Picture a phenylalanine on a helix of the target, its aromatic ring available to a partner, with loops close by. The protein is dihydrofolate synthase from Bacteroidota, and our sequence may be just one domain of it. Facing it is a minibinder of 64 residues.

Here is the target: MLGRWQILNDNPKVVCDTGHNREGLSYVMSQLAMEKFDALHIVFGVVNDKDLSSIINLLPKNATYYFCKPDIPRGKDATVLQDELKDHNLLGVAYNSVSEAYKSALNNASKDDFIFVGGSTFVVAEII

And here is the starting binder: MPPEIKTKIKDALEDIRDLAVLQMAKDIQKIGKKRGLTEEQTKELKKKKMNEIYDIFQALKDAV

Folding the sequences together gives this model.
């Protein structure tokens, strides 16, 4: 199904998923936990009306985050997102666009790494 | 209308919006490839349509 554990690349493996609520993201993170990789890279952006408190404990701490703002009026500012998630040890860098975050993740990842793209349908739509 | 029903309607509107956004992104990528659009032209078209879909569904949610 489009945008549901959609494989975009191999070596490094790149998967996108639009799961964004607690139930959907929990399922996605269970899928991710079954994957084998050296390092995990997460391209992540949300809309402003998302209640992060409901999902923040589902996000992997042992990952490098690439924060971005989807290019819609209510996209959450990437630096604000970075600061909020930093308090929960979800560490990464804010980028000027989804494209720049994704490009950076691709450049930083080795062939045995895993890249996940998600947090919002709008982030996924910009990549696919 | 009861508050819990309003919430269910807004959630359904978001699900429909998300399907529309993903289908639009797929269609524009396919059209861009067929017509020889540059990556930047395709990106700009997706951005325009994504914002149009977002605005329509935000208006619908606000009307609930």

Every structure we discuss, and every verdict on whether binding rises, falls or holds, comes from computation rather than measurement.

That phenylalanine is the target's F122, and the binder meets it with both helices. From helix 1, R17 and V21 touch the ring, while D18, L22 and A25 lie along the target's surface from T121 to I128. From helix 2, M50 and Y54 reach the ring, and K47 and N51 face the target loop running from D71 to R74. Each variant is made from the best design so far and compared with it.

## A25G

We begin with A25G, which is predicted to weaken affinity for the target. The binder's A25, on helix 1, rests its methyl group against the target's A125 and I128, whereas glycine makes no steady contact. Helix 2 also loses its hold on the target's I72 through M50 and N51, along with a hydrogen bond from K46. The likely costs are an empty space and glycine's poor fit for helices. We keep alanine.

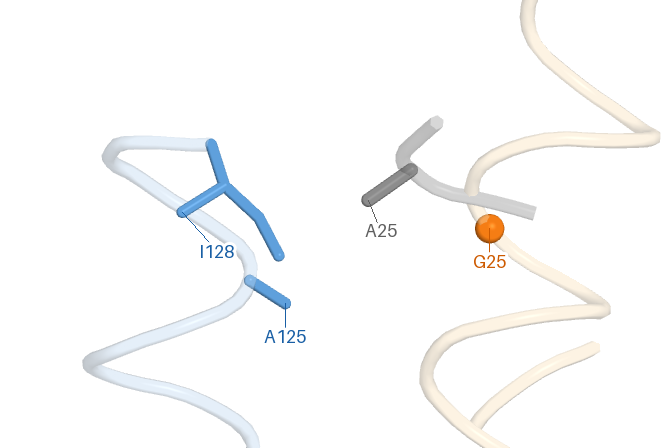
A25G beside the target's A125 and I128, with the old side chain in gray, the new one in orange and target residues in blue. Each close-up shows one of several predicted models, with close polar atoms joined by dashes; some don't hold up in repeat predictions, and the text doesn't count them.

## N51V

The computed effect of N51V on binding is favorable. Both side chains reach from helix 2 to the target's I72 and P73, so the partners stay the same while the chemistry changes. Those partners are nonpolar, and valine probably suits them better than an amide that gives up water to sit there. N51V is carried forward.

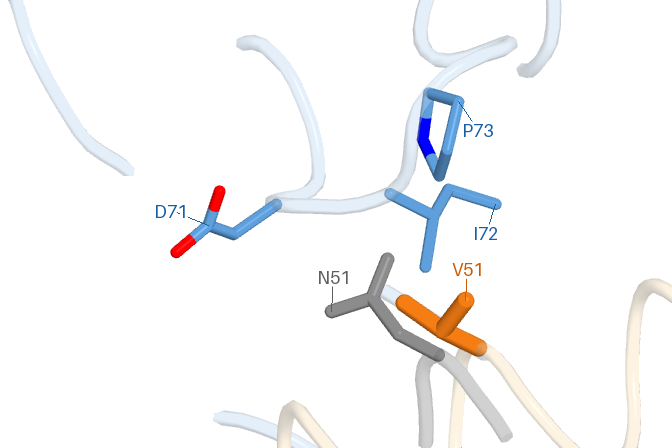
N51V with the target's D71, I72 and P73.

## V51K

The V51K variant's predicted affinity decreases. Lysine still touches the target's P73 but lets go of I72, and it forms no salt bridge with the nearby D71. Together with the asparagine result, this suggests that the spot prefers a compact nonpolar group. Valine stays.

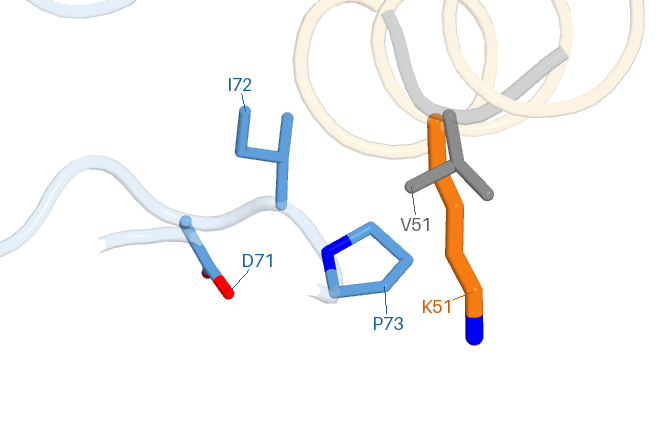
V51K with the target's D71, I72 and P73.

## D18Y

D18Y sharply weakens predicted affinity. The binder's aspartate, on helix 1, lies against the target's T121 and hydrogen-bonds to it. Tyrosine keeps touching T121, spreads to the target's G3, R4 and T18, and hydrogen-bonds to the backbone of G3. Meanwhile the binder's L22 loses T121. The ring may be crowding its neighbors, so a wider reach need not mean a better fit. We keep aspartate.

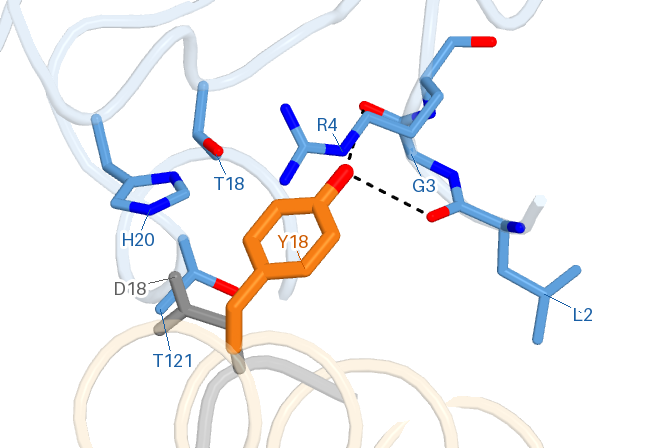
D18Y among the target's L2, G3, R4, T18, H20 and T121.

## Y54I

The modelled effect of Y54I is roughly neutral. On helix 2, tyrosine spans the target's I72, R74 and F122, and isoleucine keeps I72 and F122. Elsewhere in the binder, R17 leaves F122 and comes near the like-charged target R74, while M50 loses the target's E126 and V51 loses I72. The contacts do not explain why these losses cost so little. With nothing gained, tyrosine remains.

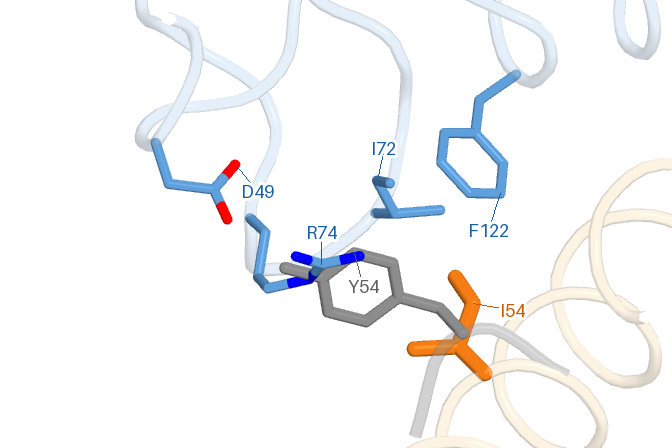
Y54I with the target's D49, I72, R74 and F122.

## Y54L

With Y54L, predicted affinity drops. Like isoleucine, leucine keeps the target's I72 and F122 and gives up R74, with the same losses at the binder's R17, M50 and V51. The two isomers branch differently, which may matter, but their contacts offer no clear reason for the different outcomes. Tyrosine stays.

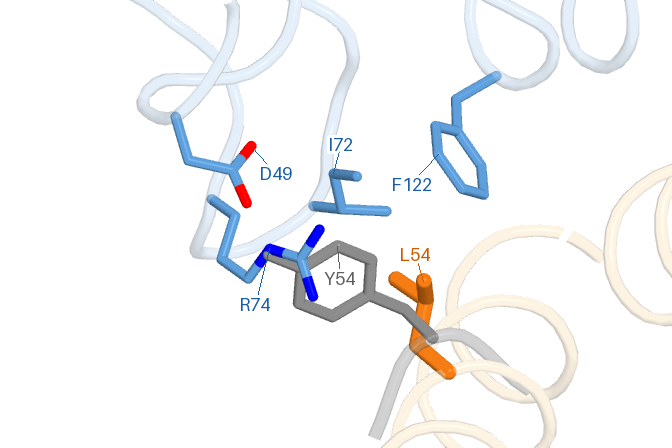
Y54L with the target's D49, I72, R74 and F122.

## Q23I

Q23I leaves predicted affinity about where it was. This helix 1 position only grazes the target's L2, whether it holds glutamine or isoleucine. A hydrophobic side chain presumably earns little when it has so little surface to cover, and we keep glutamine.

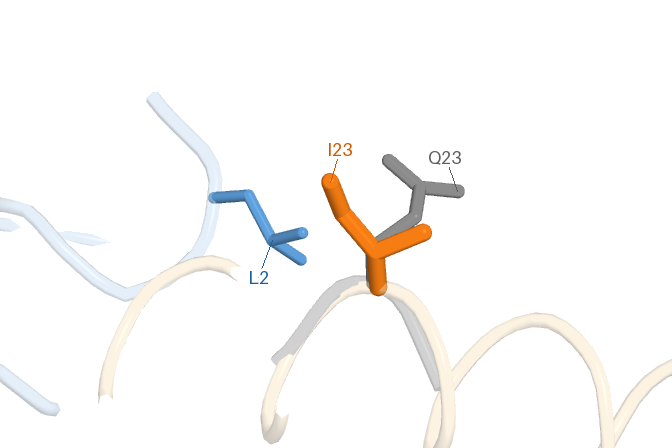
Q23I near the target's L2.

## V21T

The computed effect of V21T is detrimental. The binder's V21 nestles against the target's T121 and F122. Threonine has nearly the same shape, with a hydroxyl replacing a methyl, yet it keeps only T121. The binder's R17 also loses F122, and A25 loses the target's A125 and I128. New polar contacts, including a salt bridge from binder D15 to target R4, do not make up the difference. The ring seems to want a nonpolar neighbor here, so valine stays.

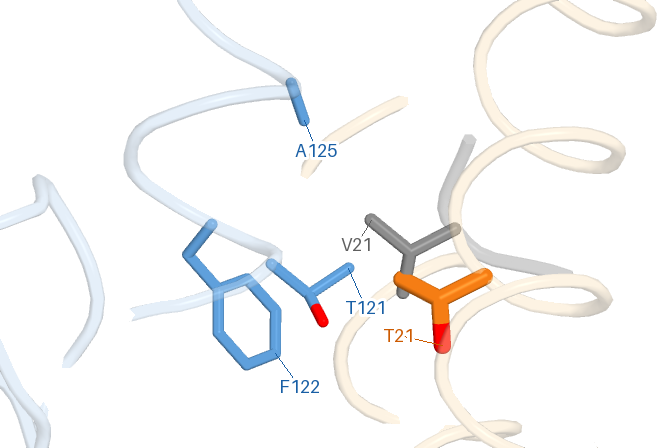
V21T with the target's T121, F122 and A125.

## K46L

The K46L variant's predicted affinity increases. From helix 2, lysine hydrogen-bonds to the target backbone at A125 and E126. Leucine gives up those bonds and lies against E126, while the binder's L22 gains contact with the target's A125. Hydrogen bonds from a flexible lysine must compete with water, so a snug nonpolar contact may be worth more. K46L joins N51V in the best design so far.

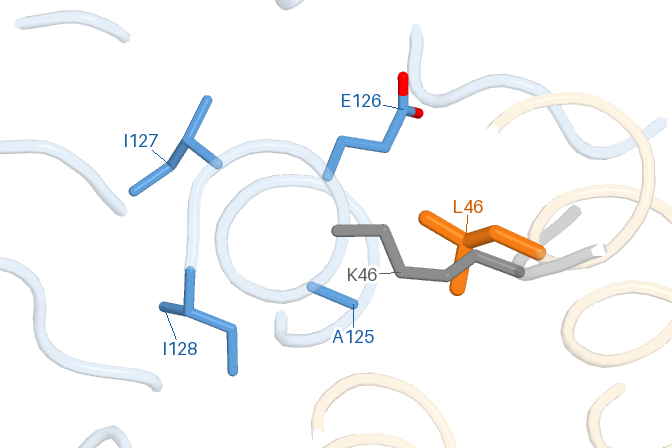
K46L with the target's A125, E126, I127 and I128.

## L22M+T42I

L22M+T42I is predicted to improve affinity. On helix 1, L22 already touches the target's L2, T18, T121, V124, A125 and I128. Methionine, longer and more flexible, keeps them all and adds G3. Position 42, on helix 2, has no lasting target contact before or after. The gain comes despite lost hydrogen bonds from binder D18 to target T121 and from binder K43 to target S99. It is tempting to credit methionine, but neither mutation is tested alone. Both are carried forward.

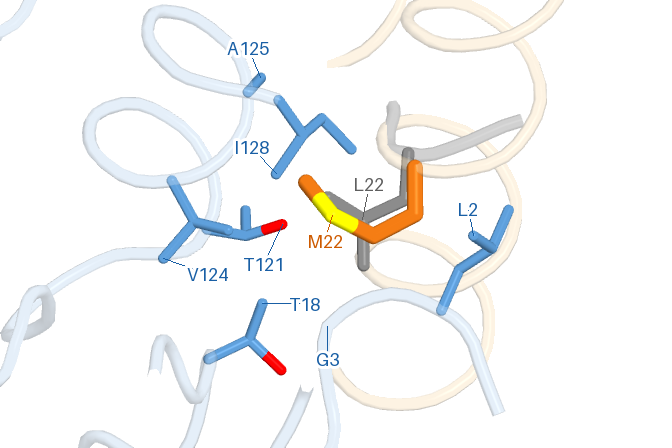
L22M with the target's L2, G3, T18, T121, V124, A125 and I128.

## K47R

The effect of K47R on modelled binding is about neutral. The binder's K47, on helix 2, leans on the target's D71 and forms a salt bridge with it. Arginine keeps the contact and the positive charge but loses the bridge, which suggests that this particular ion pair contributes little. We keep lysine.

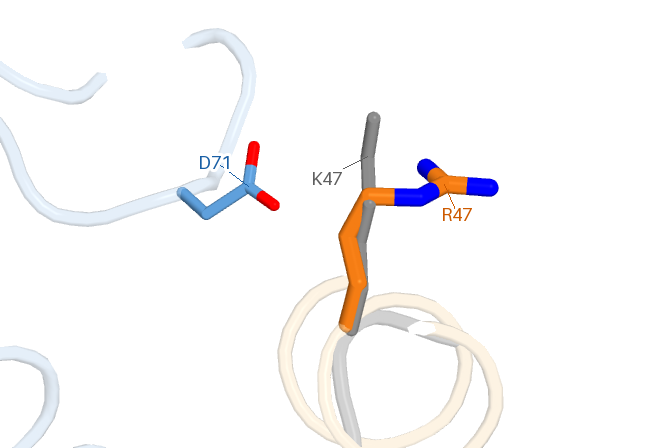
K47R with the target's D71.

## R17H

With R17H, predicted affinity falls steeply. Arginine reaches from helix 1 to the target's F122, where its long chain and flat, charged tip are well suited to an aromatic ring. Histidine is shorter and mostly uncharged, and this variant yields no reliable bound arrangement, so we cannot trace its contacts. Nor is the F122 contact clearly the whole story, since Y54I loses it at little cost. Arginine stays.

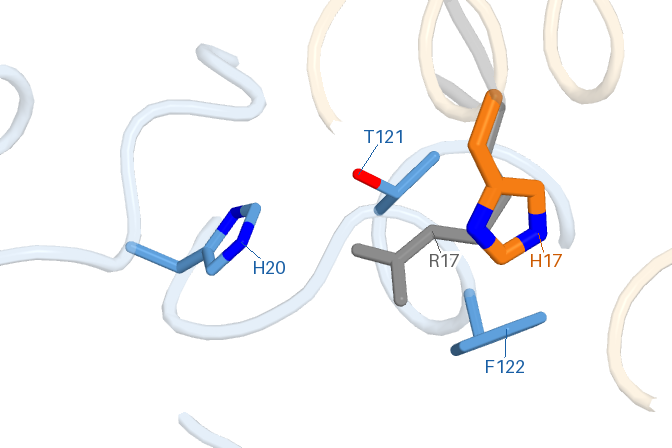
R17H with the target's H20, T121 and F122.

## Y54K

Y54K weakens predicted affinity. Lysine touches the target's I72, R74 and F122, just as tyrosine does, so the partners alone do not explain the drop. Plausibly, a thin, flexible chain covers them less well than a ring, and its positive charge is unwelcome beside R74. We keep tyrosine.

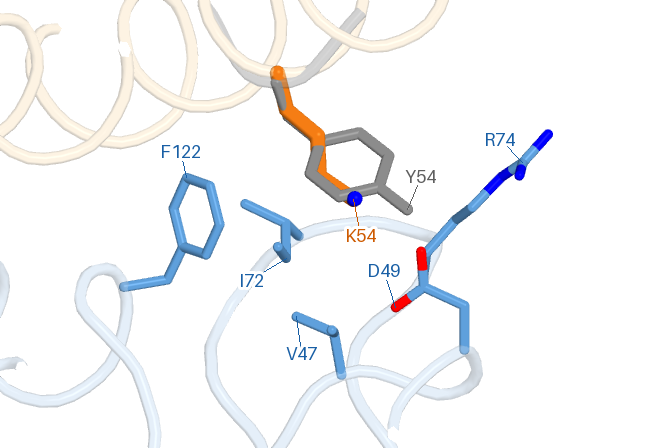
Y54K with the target's V47, D49, I72, R74 and F122.

## Y54V

The computed effect of Y54V is strongly detrimental. Valine retains only the target's F122, losing I72 and R74. The binder's V51 also loses I72 and M22 loses the target's G3, although D18 regains its hydrogen bond to T121. Valine is probably too short to bridge F122 and I72, which every larger residue tried here manages. Tyrosine stays.

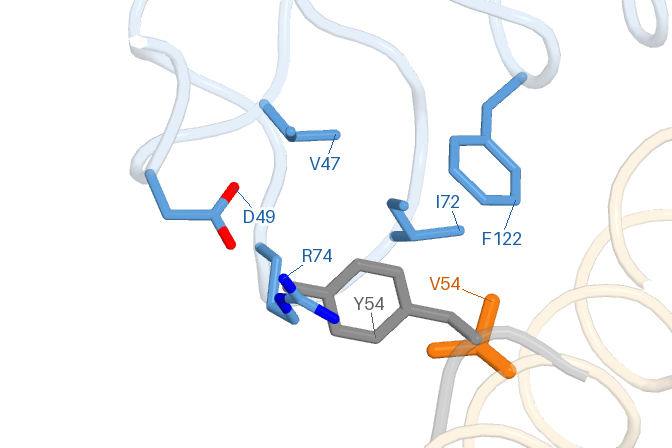
Y54V with the target's V47, D49, I72, R74 and F122.

## I28V+Q29N

The I28V+Q29N variant's predicted affinity is essentially maintained. Both positions lie on helix 1, and position 28 makes no steady target contact with either side chain. Q29 just brushes the target's I128, while asparagine hydrogen-bonds to that residue's backbone. A bond at the very end of the target chain may be too exposed to matter much. Neither mutation is kept.

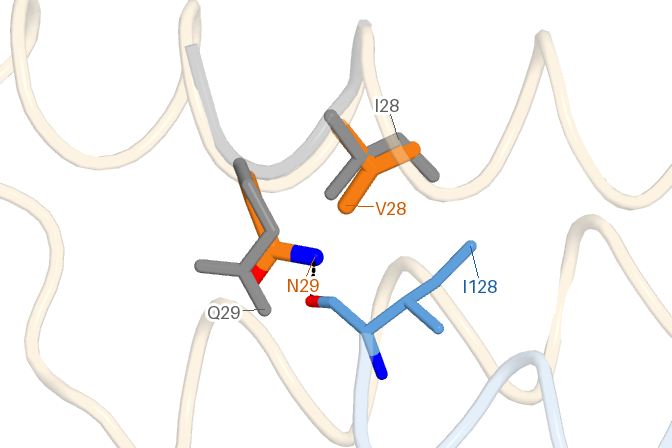
Q29N, from the I28V+Q29N variant, with the target's I128.

## V21N

V21N greatly weakens predicted affinity. Where the binder's valine fits against the target's T121 and F122, asparagine hardly reaches T121 and misses F122. The binder's R17 leaves the ring and hydrogen-bonds to the target's H20, while M22 and A25 both lose the target's A125. Threonine keeps valine's shape and asparagine keeps neither its shape nor its nonpolar character, which may explain the larger loss. Valine stays.

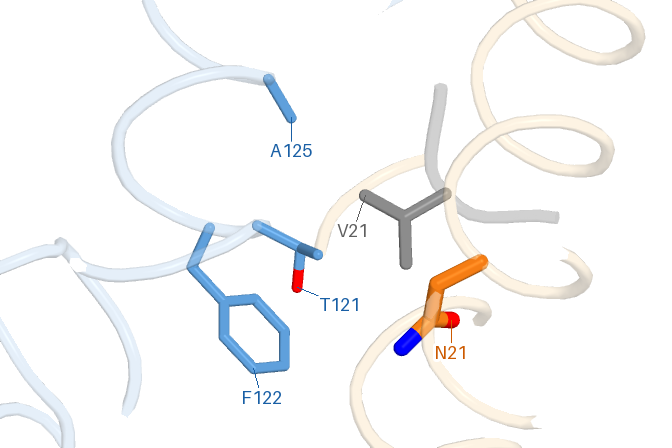
V21N with the target's T121, F122 and A125.

## Q29N+Q58Y

The modelled effect of Q29N+Q58Y is close to neutral. Asparagine again hydrogen-bonds to the backbone of the target's I128. On helix 2, Q58 only skims the target's D49, whereas tyrosine lies against D49 and R74, and the binder's Y54 picks up the target's V47. These additions sit at the rim, where they seem to add little together. Neither mutation is kept.

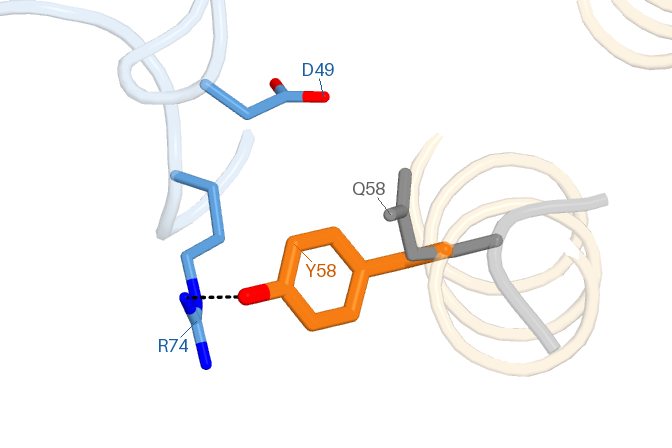
Q58Y with the target's D49 and R74.

## What this target wants

The best design overall is L22M+T42I+K46L+N51V, predicted to bind far better than the starting design, with a confidently modelled interface.

Its sequence is: MPPEIKTKIKDALEDIRDLAVMQMAKDIQKIGKKRGLTEEQIKELLKKKMVEIYDIFQALKDAV

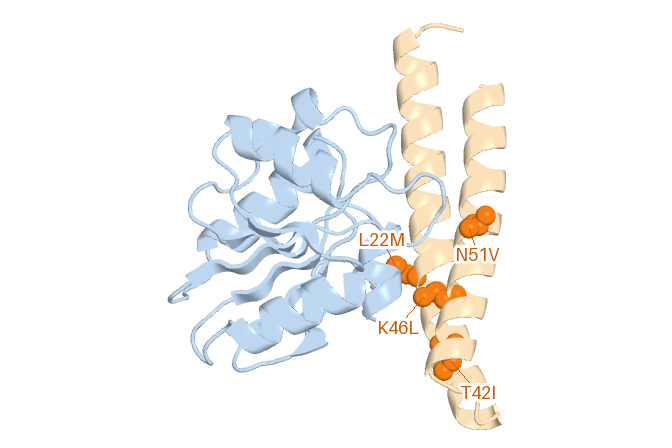
The whole final complex, with the target in pale blue, the binder in pale orange and the side chains that differ from the start as orange spheres.

The predictions favor a close-fitting, largely nonpolar surface around the target's F122. On binder helix 1, that means arginine at 17 and valine at 21 against the ring, aspartate at 18 beside the target's T121, and alanine at 25 against its A125 and I128. Methionine at 22 fills the broad patch between the target's L2 and V124, though its benefit is seen only together with T42I.

On binder helix 2, they favor leucine at 46 against the target's E126 and valine at 51 against its I72 and P73. Position 54 needs to bridge the target's I72 and F122, as the untested M50 also does. Tyrosine serves well there and isoleucine about equally, but leucine, lysine and especially valine fall short.

The predictions argue against polar side chains at binder positions 21 and 51, glycine at 25, histidine at 17 and a bulky ring at 18. The changes tried at 23, 28, 29, 47 and 58 make little difference. What the predictions reward at this site is fit and matching chemistry near the center, more than extra contacts around the rim.